# Side-chain swaps in a minibinder against a GAF domain-containing protein

The target is a GAF domain-containing protein from Comamonadaceae.

Target sequence: MSAPSDPTRDALEAYKALLAATGPAGLDFLNARVPHRYTGVYRLDGAVLRNVHLFDKQGVVTPDFLATVPLQDSFCQFVMRDGGFSSRDTACDPRLDGHKYQGVMGSYHGLPLLDNQGQLYGTLCHFDTERFPLPDEEYALLQKVARVLPAYLNKRPIPPV

Starting binder: MTELELAILEIENMSSQIAQIKKQILELVETGEFKTKKGKQHLKFVQLQLKLRQGDMPEYYADLKRAIPKEIKRRANN

This is the structural model for those sequences.
């Protein structure tokens, strides 16, 4: 006997359908649900995070400072340490005291992505220079997406037409 | 990729991650690395990752169960 619909489950189902149809991580679907300008997938490459996919509400060319980020300058280090990191207002977040980008990246919500070897692939995140909360339900969705998405990151790229 | 192929891929990926996380936990305990600050942090991290993935597995199998008859119907419509 199936339960009544679960909005997080329904959203995850919609995301997986789009991912299967469109390919590149479905970040536009995820980003449309939140006020944050950016939704991104970053791959850990040594001590550096490299942007693999980025959705930008403003649709501009990815700036170099978002394309490659040293791990120690990123909030991803806390995602890796704690299994997730969510800050609606980094300026007022004591966990970030002393971090050079505290208050510069006004909000950040990130989850770890693992590969099929159980190793850290990188992070999936929503972020903005402005301060925005992420409701608990959206964070829960992002957590589930982070566990699903790596299956697509392991696929061979589709050749250009 | 069909919904069935996706459901299978998700189960394969998640099962592999669970198996590898269990190996990481065993290694941390057997080598004594759990005694260091980094090892304690790593153990806490991988235990959380295991719990979350094991909790998701029923949903992945439900997805497969739903996808099978859907794909059979699709293929019968030639």
């Amino acid at each position: 006997m199936s339960a009544p619909s679960d909005p997080t489950r329904d959203a995850l189902e919609a995301y997986k359908a789009l991912l299967a149809a469109t390919g590149p991580a479905g970040l536009d679907f995820l980003n449309a649900r939140v006020p944050h300008r950016y939704t991104g997938v970053y791959r850990l490459d040594g001590a550096v995070l490299r942007n693999v996919h980025l959705f930008d509400k403003q649709g501009v060319v990815t700036p170099d400072f978002l394309a490659t980020v040293p791990l120690q300058d990123s909030f991803c280090q806390f995602v890796m340490r704690d299994g997730g990191f969510s800050s609606r207002d980094t300026a007022c977040d004591p966990r970030l005291d002393g971090h050079k980008y505290q208050g510069v990246m006004g909000s950040y919500h990130g989850l770890p992505l693992l590969d099929n070897q159980g190793q850290l692939y990188g992070t999936l995140c929503h972020f903005d220079t402005e301060r925005f909360p992420l409701p608990d339900e959206e964070y829960a969705l992002l957590q589930k997406v982070a566990r699903v998405l790596p299956a697509y990151l392991n696929k061979r790229p589709i050749p250009p037409v | 990729m069909t919904e069935l192929e996706l459901a299978i891929l998700e189960i394969e990926n998640m099962s592999s991650q669970i198996a590898q996380i269990k190996k990481q936990i065993l290694e941390l305990v057997e080598t004594g690395e759990f005694k260091t600050k980094k090892g304690k942090q790593h153990l806490k991290f991988v235990q959380l990752q295991l719990k979350l993935r094991q909790g998701d597995m029923p949903e992945y199998y439900a997805d497969l169960k739903r996808a099978i008859p859907k794909e059979i119907k699709r293929r019968a419509n030639n």

Every structure and binding effect described here is a computed prediction rather than a measurement.

## The binder against the target's helices

Is the swap E10I predicted to make this minibinder a weaker binder of the target?

Prediction: Yes, far weaker. E10, on binder helix 1, packs against target K16 and forms a salt bridge with it. Isoleucine cannot pair charges, which may matter in this background, but the mutant cannot be placed reliably on the target. The starting design remains the incumbent, the best so far.

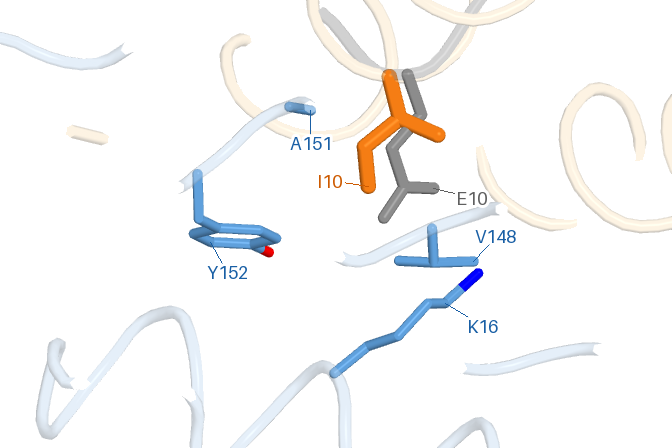
E10I overlaid on the earlier pose near target K16, V148, A151 and Y152, with the old side chain gray, the new one orange and target residues blue. The close-ups each come from a single predicted structure, whose polar contacts are dashed; the discussion ignores those that don't recur across predictions.

What is the expected effect of D56E on binding?

Prediction: It is expected to diminish binding greatly. D56, on binder helix 2, forms salt bridges with target K144 and R147. Glutamate keeps the charge, so its extra length may be the problem, but there is no dependable bound structure to check.

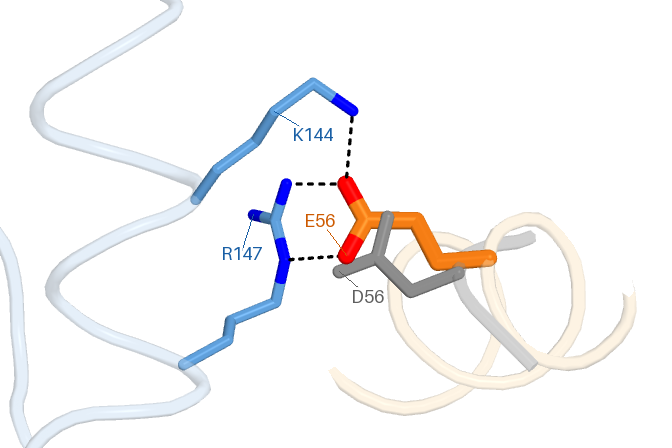
D56E beside target K144 and R147.

Does the L6V mutant retain less predicted affinity than the incumbent?

Prediction: No, it retains about the same. L6, on helix 1, rests against target A20 and Y152, which the shorter valine hardly reaches. Other contacts go too, including binder Q17's hydrogen bond to the backbone of target L114, at little apparent cost. Leucine stays.

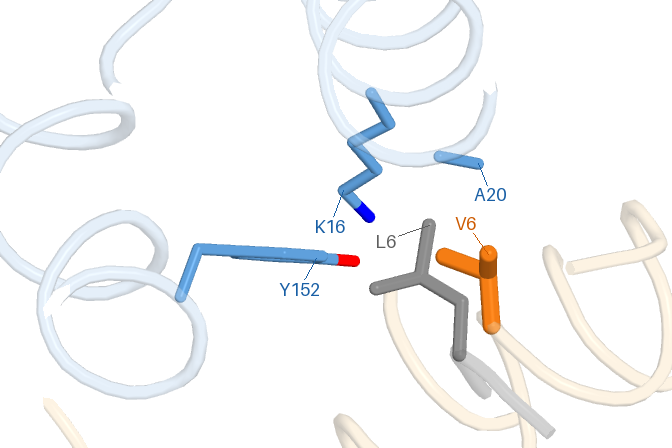
L6V with target K16, A20 and Y152.

## Around target L114 and the neighboring helices

Does I21L weaken modelled binding?

Prediction: No, it strengthens it. On helix 1, I21 only grazes L114, on a target strand, whereas leucine settles against it. Moving the branch farther from the backbone probably lets these nonpolar side chains meet. This mutant becomes the incumbent.

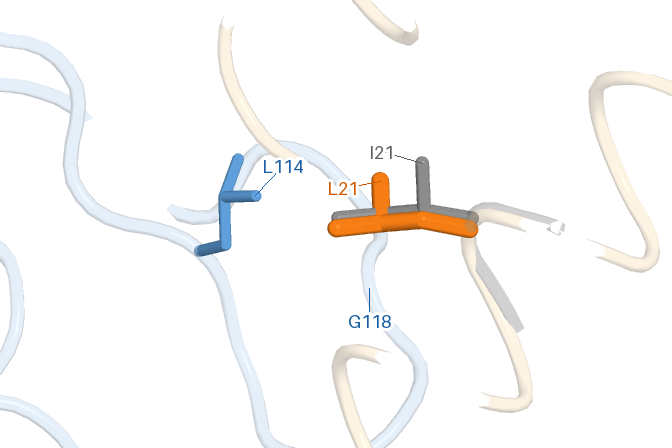
I21L beside target L114 and G118.

In short, what should E10W do to binding?

Prediction: It is expected to diminish binding. In the incumbent, binder E10 pairs with target K16 and hydrogen-bonds to Y152. Tryptophan trades those bonds for packing against target K16, V148, A151 and Y152. Its bulk may shift helix 1, since binder L6, N13 and Q17 all give up contacts.

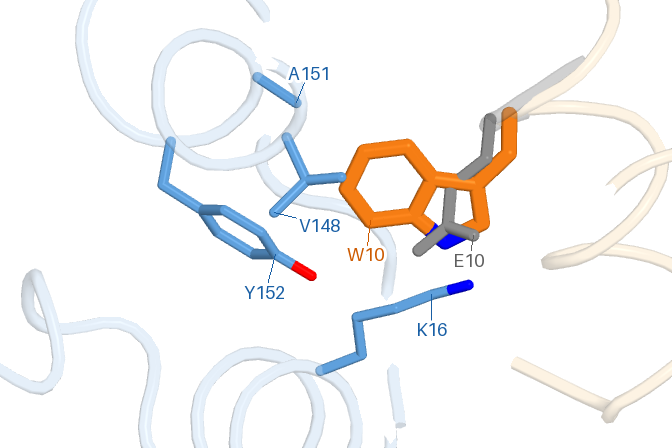
E10W among target K16, V148, A151 and Y152.

Does the mutant combining Q20G and Q49M retain less computed affinity than the incumbent?

Prediction: Yes, it retains less. Glycine on helix 1 largely gives up Q20's contact with target Q117, while methionine on helix 2 keeps Q49's contact with target L114 and adds P112. Binder L21 gains target G118, but binder Q17 and L52 lose target D115 and R147, respectively. This mutant alone cannot separate the two swaps.

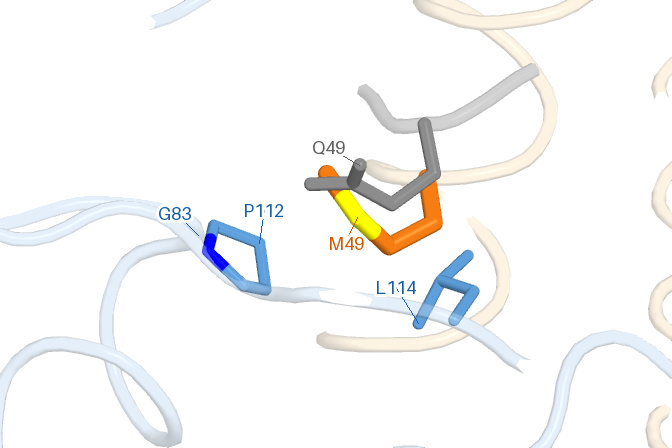
Q49M with target G83, P112 and L114.

Is L48H predicted to make a weaker binder?

Prediction: No, binding is essentially unchanged. L48, on helix 2, only brushes target D82 and G83, and histidine finds no lasting partner. The position seems to contribute little, and leucine stays.

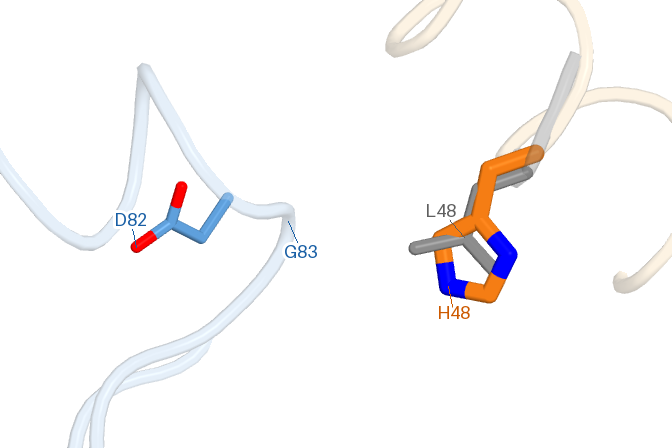
L48H near target D82 and G83.

What effect on binding is expected from M14T?

Prediction: It is expected to enhance binding. M14, on helix 1, lies against target R147, whereas the smaller threonine makes no persistent contact. Binder E10 also loses its hydrogen bond to target Y152, and binder E59 approaches the like-charged target E13. These changes do not explain the gain. M14T is carried forward.

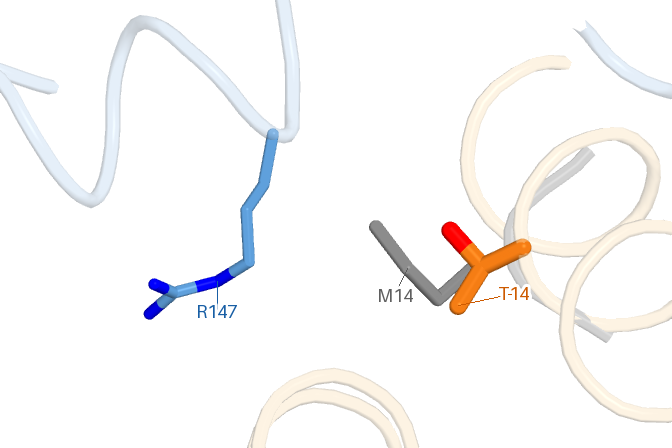
M14T beside target R147.

## The target loop from D115 to Q119

Does Q20G on its own leave less predicted affinity than the incumbent has?

Prediction: No, the mutant holds more. Contact with target Q117 fades, but binder Q17 and L21 now meet target G118, and binder L9 reaches target K155. Removing the side chain may let helix 1 sit closer to the loop, outweighing a lost salt bridge between binder D63 and target K16. Q20G joins the incumbent. This casts suspicion on Q49M in the earlier pair, although that mutant also lacks M14T.

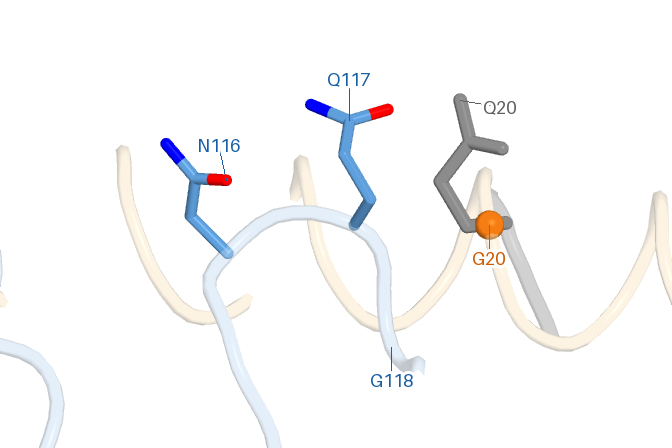
Q20G facing target N116, Q117 and G118.

Does Q24S make the binder weaker in the model?

Prediction: No, binding is about the same. Q24, on helix 1, hydrogen-bonds to the backbone of target G118 and touches Q119. Serine bonds to target Q119 instead, so one polar link plausibly replaces another. Glutamine stays.

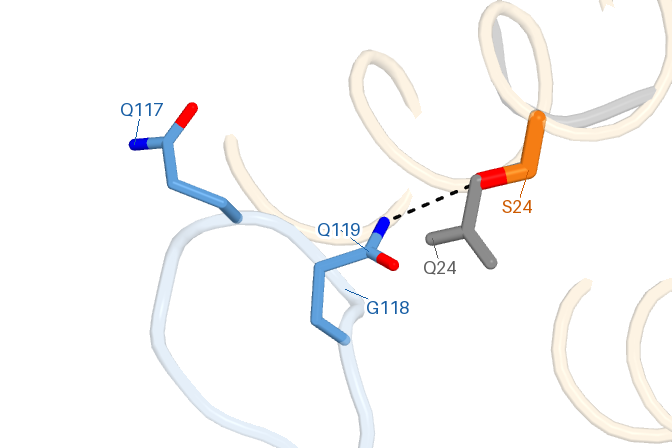
Q24S with target Q117, G118 and Q119.

## The charged rim and the L114 patch

How is E59D expected to affect binding?

Prediction: It is expected to have little effect. E59, on helix 2, has no stable partner in the incumbent, while aspartate forms a salt bridge with target R9. Binder D63 regains target K16, and binder L9 loses target K155. Salt bridges compete with water, which may be why the gains bring no clear benefit. Glutamate stays.

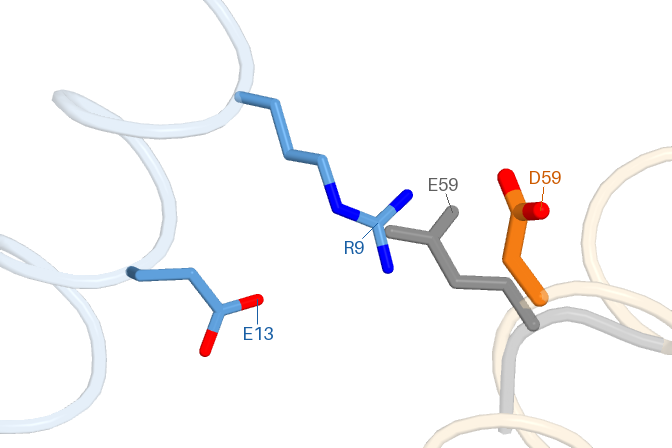
E59D near target R9 and E13.

Does the F45I mutant retain less modelled affinity than the incumbent?

Prediction: Yes, far less. F45, on helix 2, nestles among target M80, G83, P112 and L114. Isoleucine meets target R81 and D82 instead, and binder L21 and R53 also come away from target L114. The patch appears to need the ring's reach and flat shape as well as its hydrophobicity.

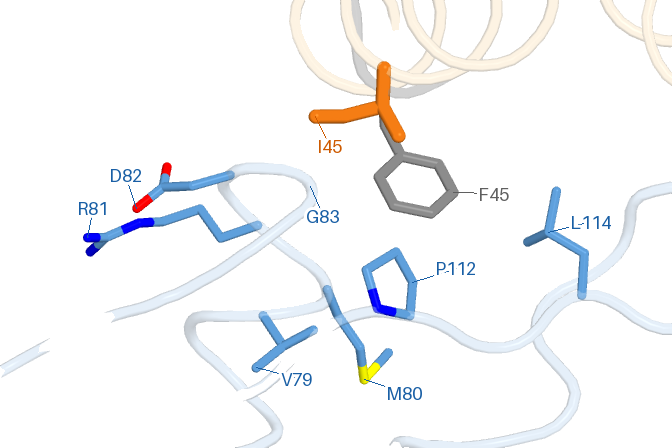
F45I with target V79 through G83, P112 and L114.

Are M1W and Q17L together predicted to weaken binding?

Prediction: Yes, severely. M1, at the binder's tip, has no regular partner, while tryptophan touches target R156. On helix 1, Q17 hydrogen-bonds to the backbone of target L114 and D115, which a leucine side chain cannot do. L17 instead leans on target L114 and bonds to N116 through its own backbone, while binder L21, L52 and R53 lose contacts. The missing amide is a plausible cause, but neither swap is tested alone.

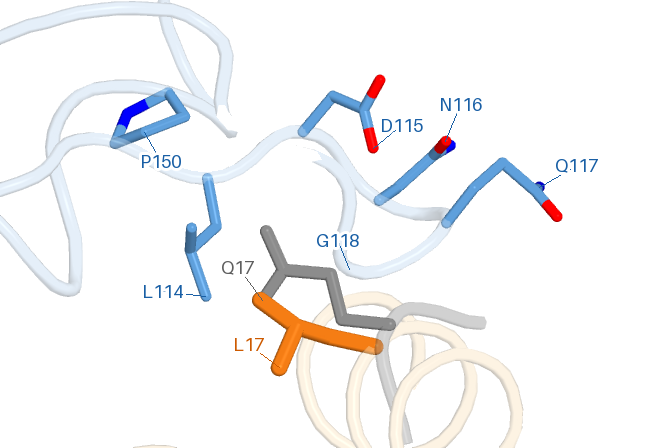
Q17L with target L114 through G118 and P150.

## The surfaces around target K16 and R147

What is the expected effect of pairing E10L with L52R?

Prediction: It is expected to diminish binding sharply. In the incumbent, binder E10 pairs with target K16, and L52 on helix 2 lies against target R147. The mutant has no trustworthy bound arrangement. Arginine could repel target R147, but its effect cannot be separated from that of E10L.

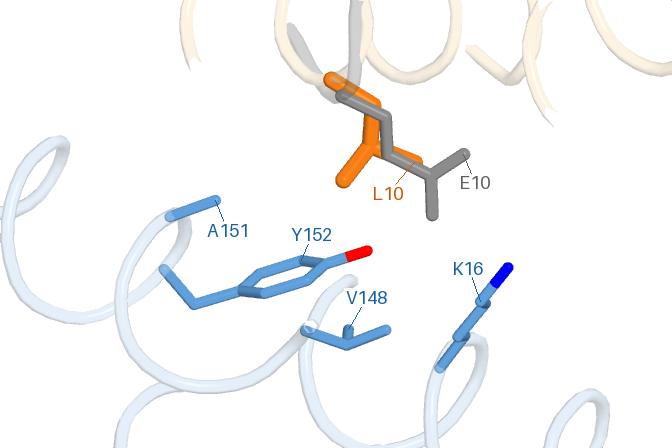
E10L overlaid on the earlier pose near target K16, V148, A151 and Y152.

Does the mutant with E10I and R53S retain less predicted affinity than the incumbent?

Prediction: No, it holds more. Isoleucine exchanges the salt bridge to target K16 for nonpolar contact with V148 and A151. On helix 2, serine gives up R53's contacts with target L114 and R147, and removes a positive charge beside that target arginine. Binder M1 and L6 gain target A20 and K16, respectively.

Both swaps enter the incumbent. Since E10I fares badly in the starting design, its effect appears to depend on context, which could come from R53S, the swaps already carried, or both.

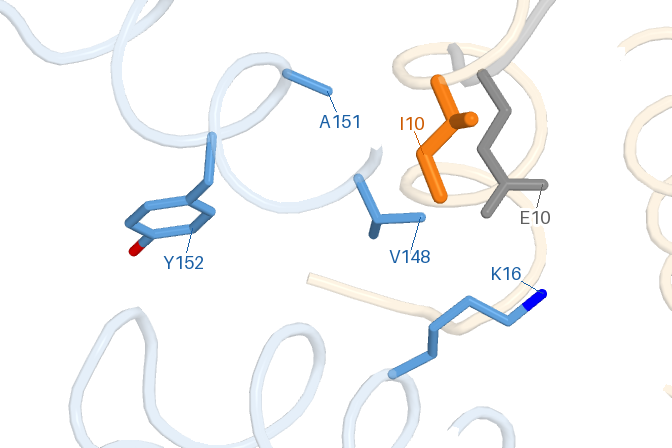
E10I among target K16, V148, A151 and Y152.

Does E3P weaken computed binding?

Prediction: No, it is about unchanged. Binder E3 only skims target A17 and A20, and proline just skims A20. The first turn of a helix often tolerates proline, as seems true for helix 1. Glutamate stays.

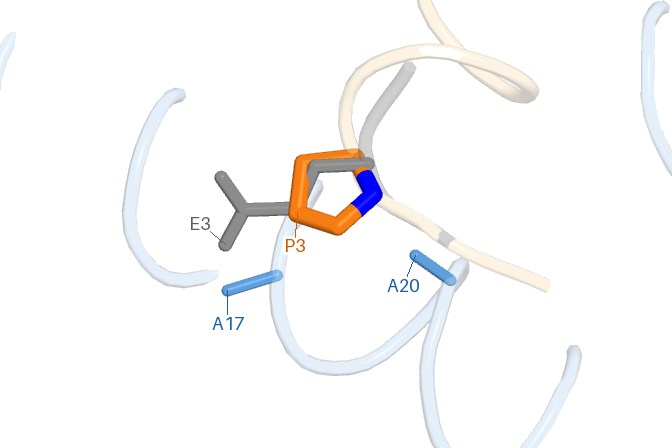
E3P near target A17 and A20.

What is D56W expected to do to binding?

Prediction: It is expected to diminish binding. Tryptophan lies against target K144 and R147 but forfeits D56's salt bridge to R147. That target arginine gains hydrogen bonds from binder Q49 and S53 and loses contact with binder L52. Together with D56E, this suggests that both charge and short length matter here. Aspartate stays.

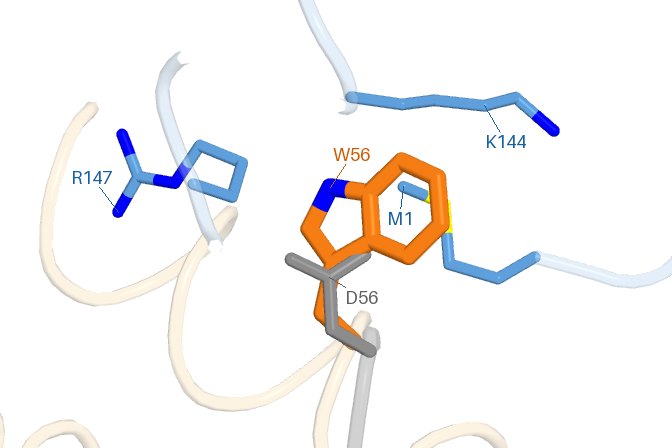
D56W with target M1, K144 and R147.

## What this target wants from a binder

The best design overall carries E10I, M14T, Q20G, I21L and R53S. It is predicted to bind far better than the start, with a confidently modelled interface.

Final binder: MTELELAILIIENTSSQIAGLKKQILELVETGEFKTKKGKQHLKFVQLQLKLSQGDMPEYYADLKRAIPKEIKRRANN

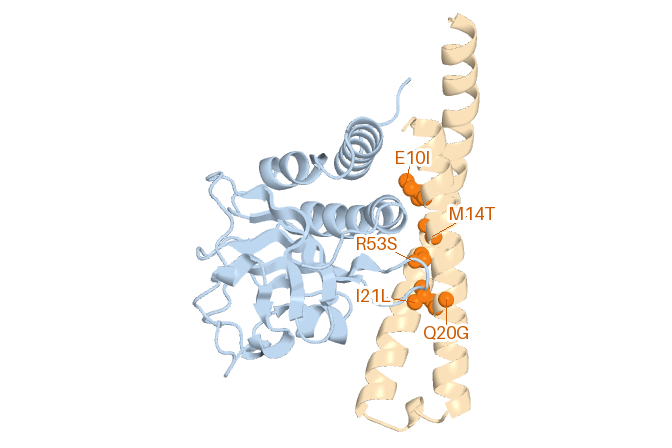
The final complex, with the target pale blue, the binder pale orange and side chains that differ from the start as orange spheres.

The predictions favor nonpolar packing around target L114, supplied by the aromatic F45 and by L21 of the binder. Along the adjoining target loop, they favor binder Q17, whose amide bonds to the backbone, and glycine at position 20. At target R147, they favor the short, acidic D56 of the binder, with L52 alongside and the smaller T14 and S53 nearby. Binder I10 suits target V148 and A151 in this setting, though its benefit is seen only together with R53S.

Binder positions 3, 6, 24, 48 and 59 tolerate the swaps tried. The predictions argue against trading the ring at 45 for isoleucine, enlarging residue 56, or putting tryptophan at 10. Q17L, Q49M, E10L and L52R also call for caution, although each is tested only as part of a pair.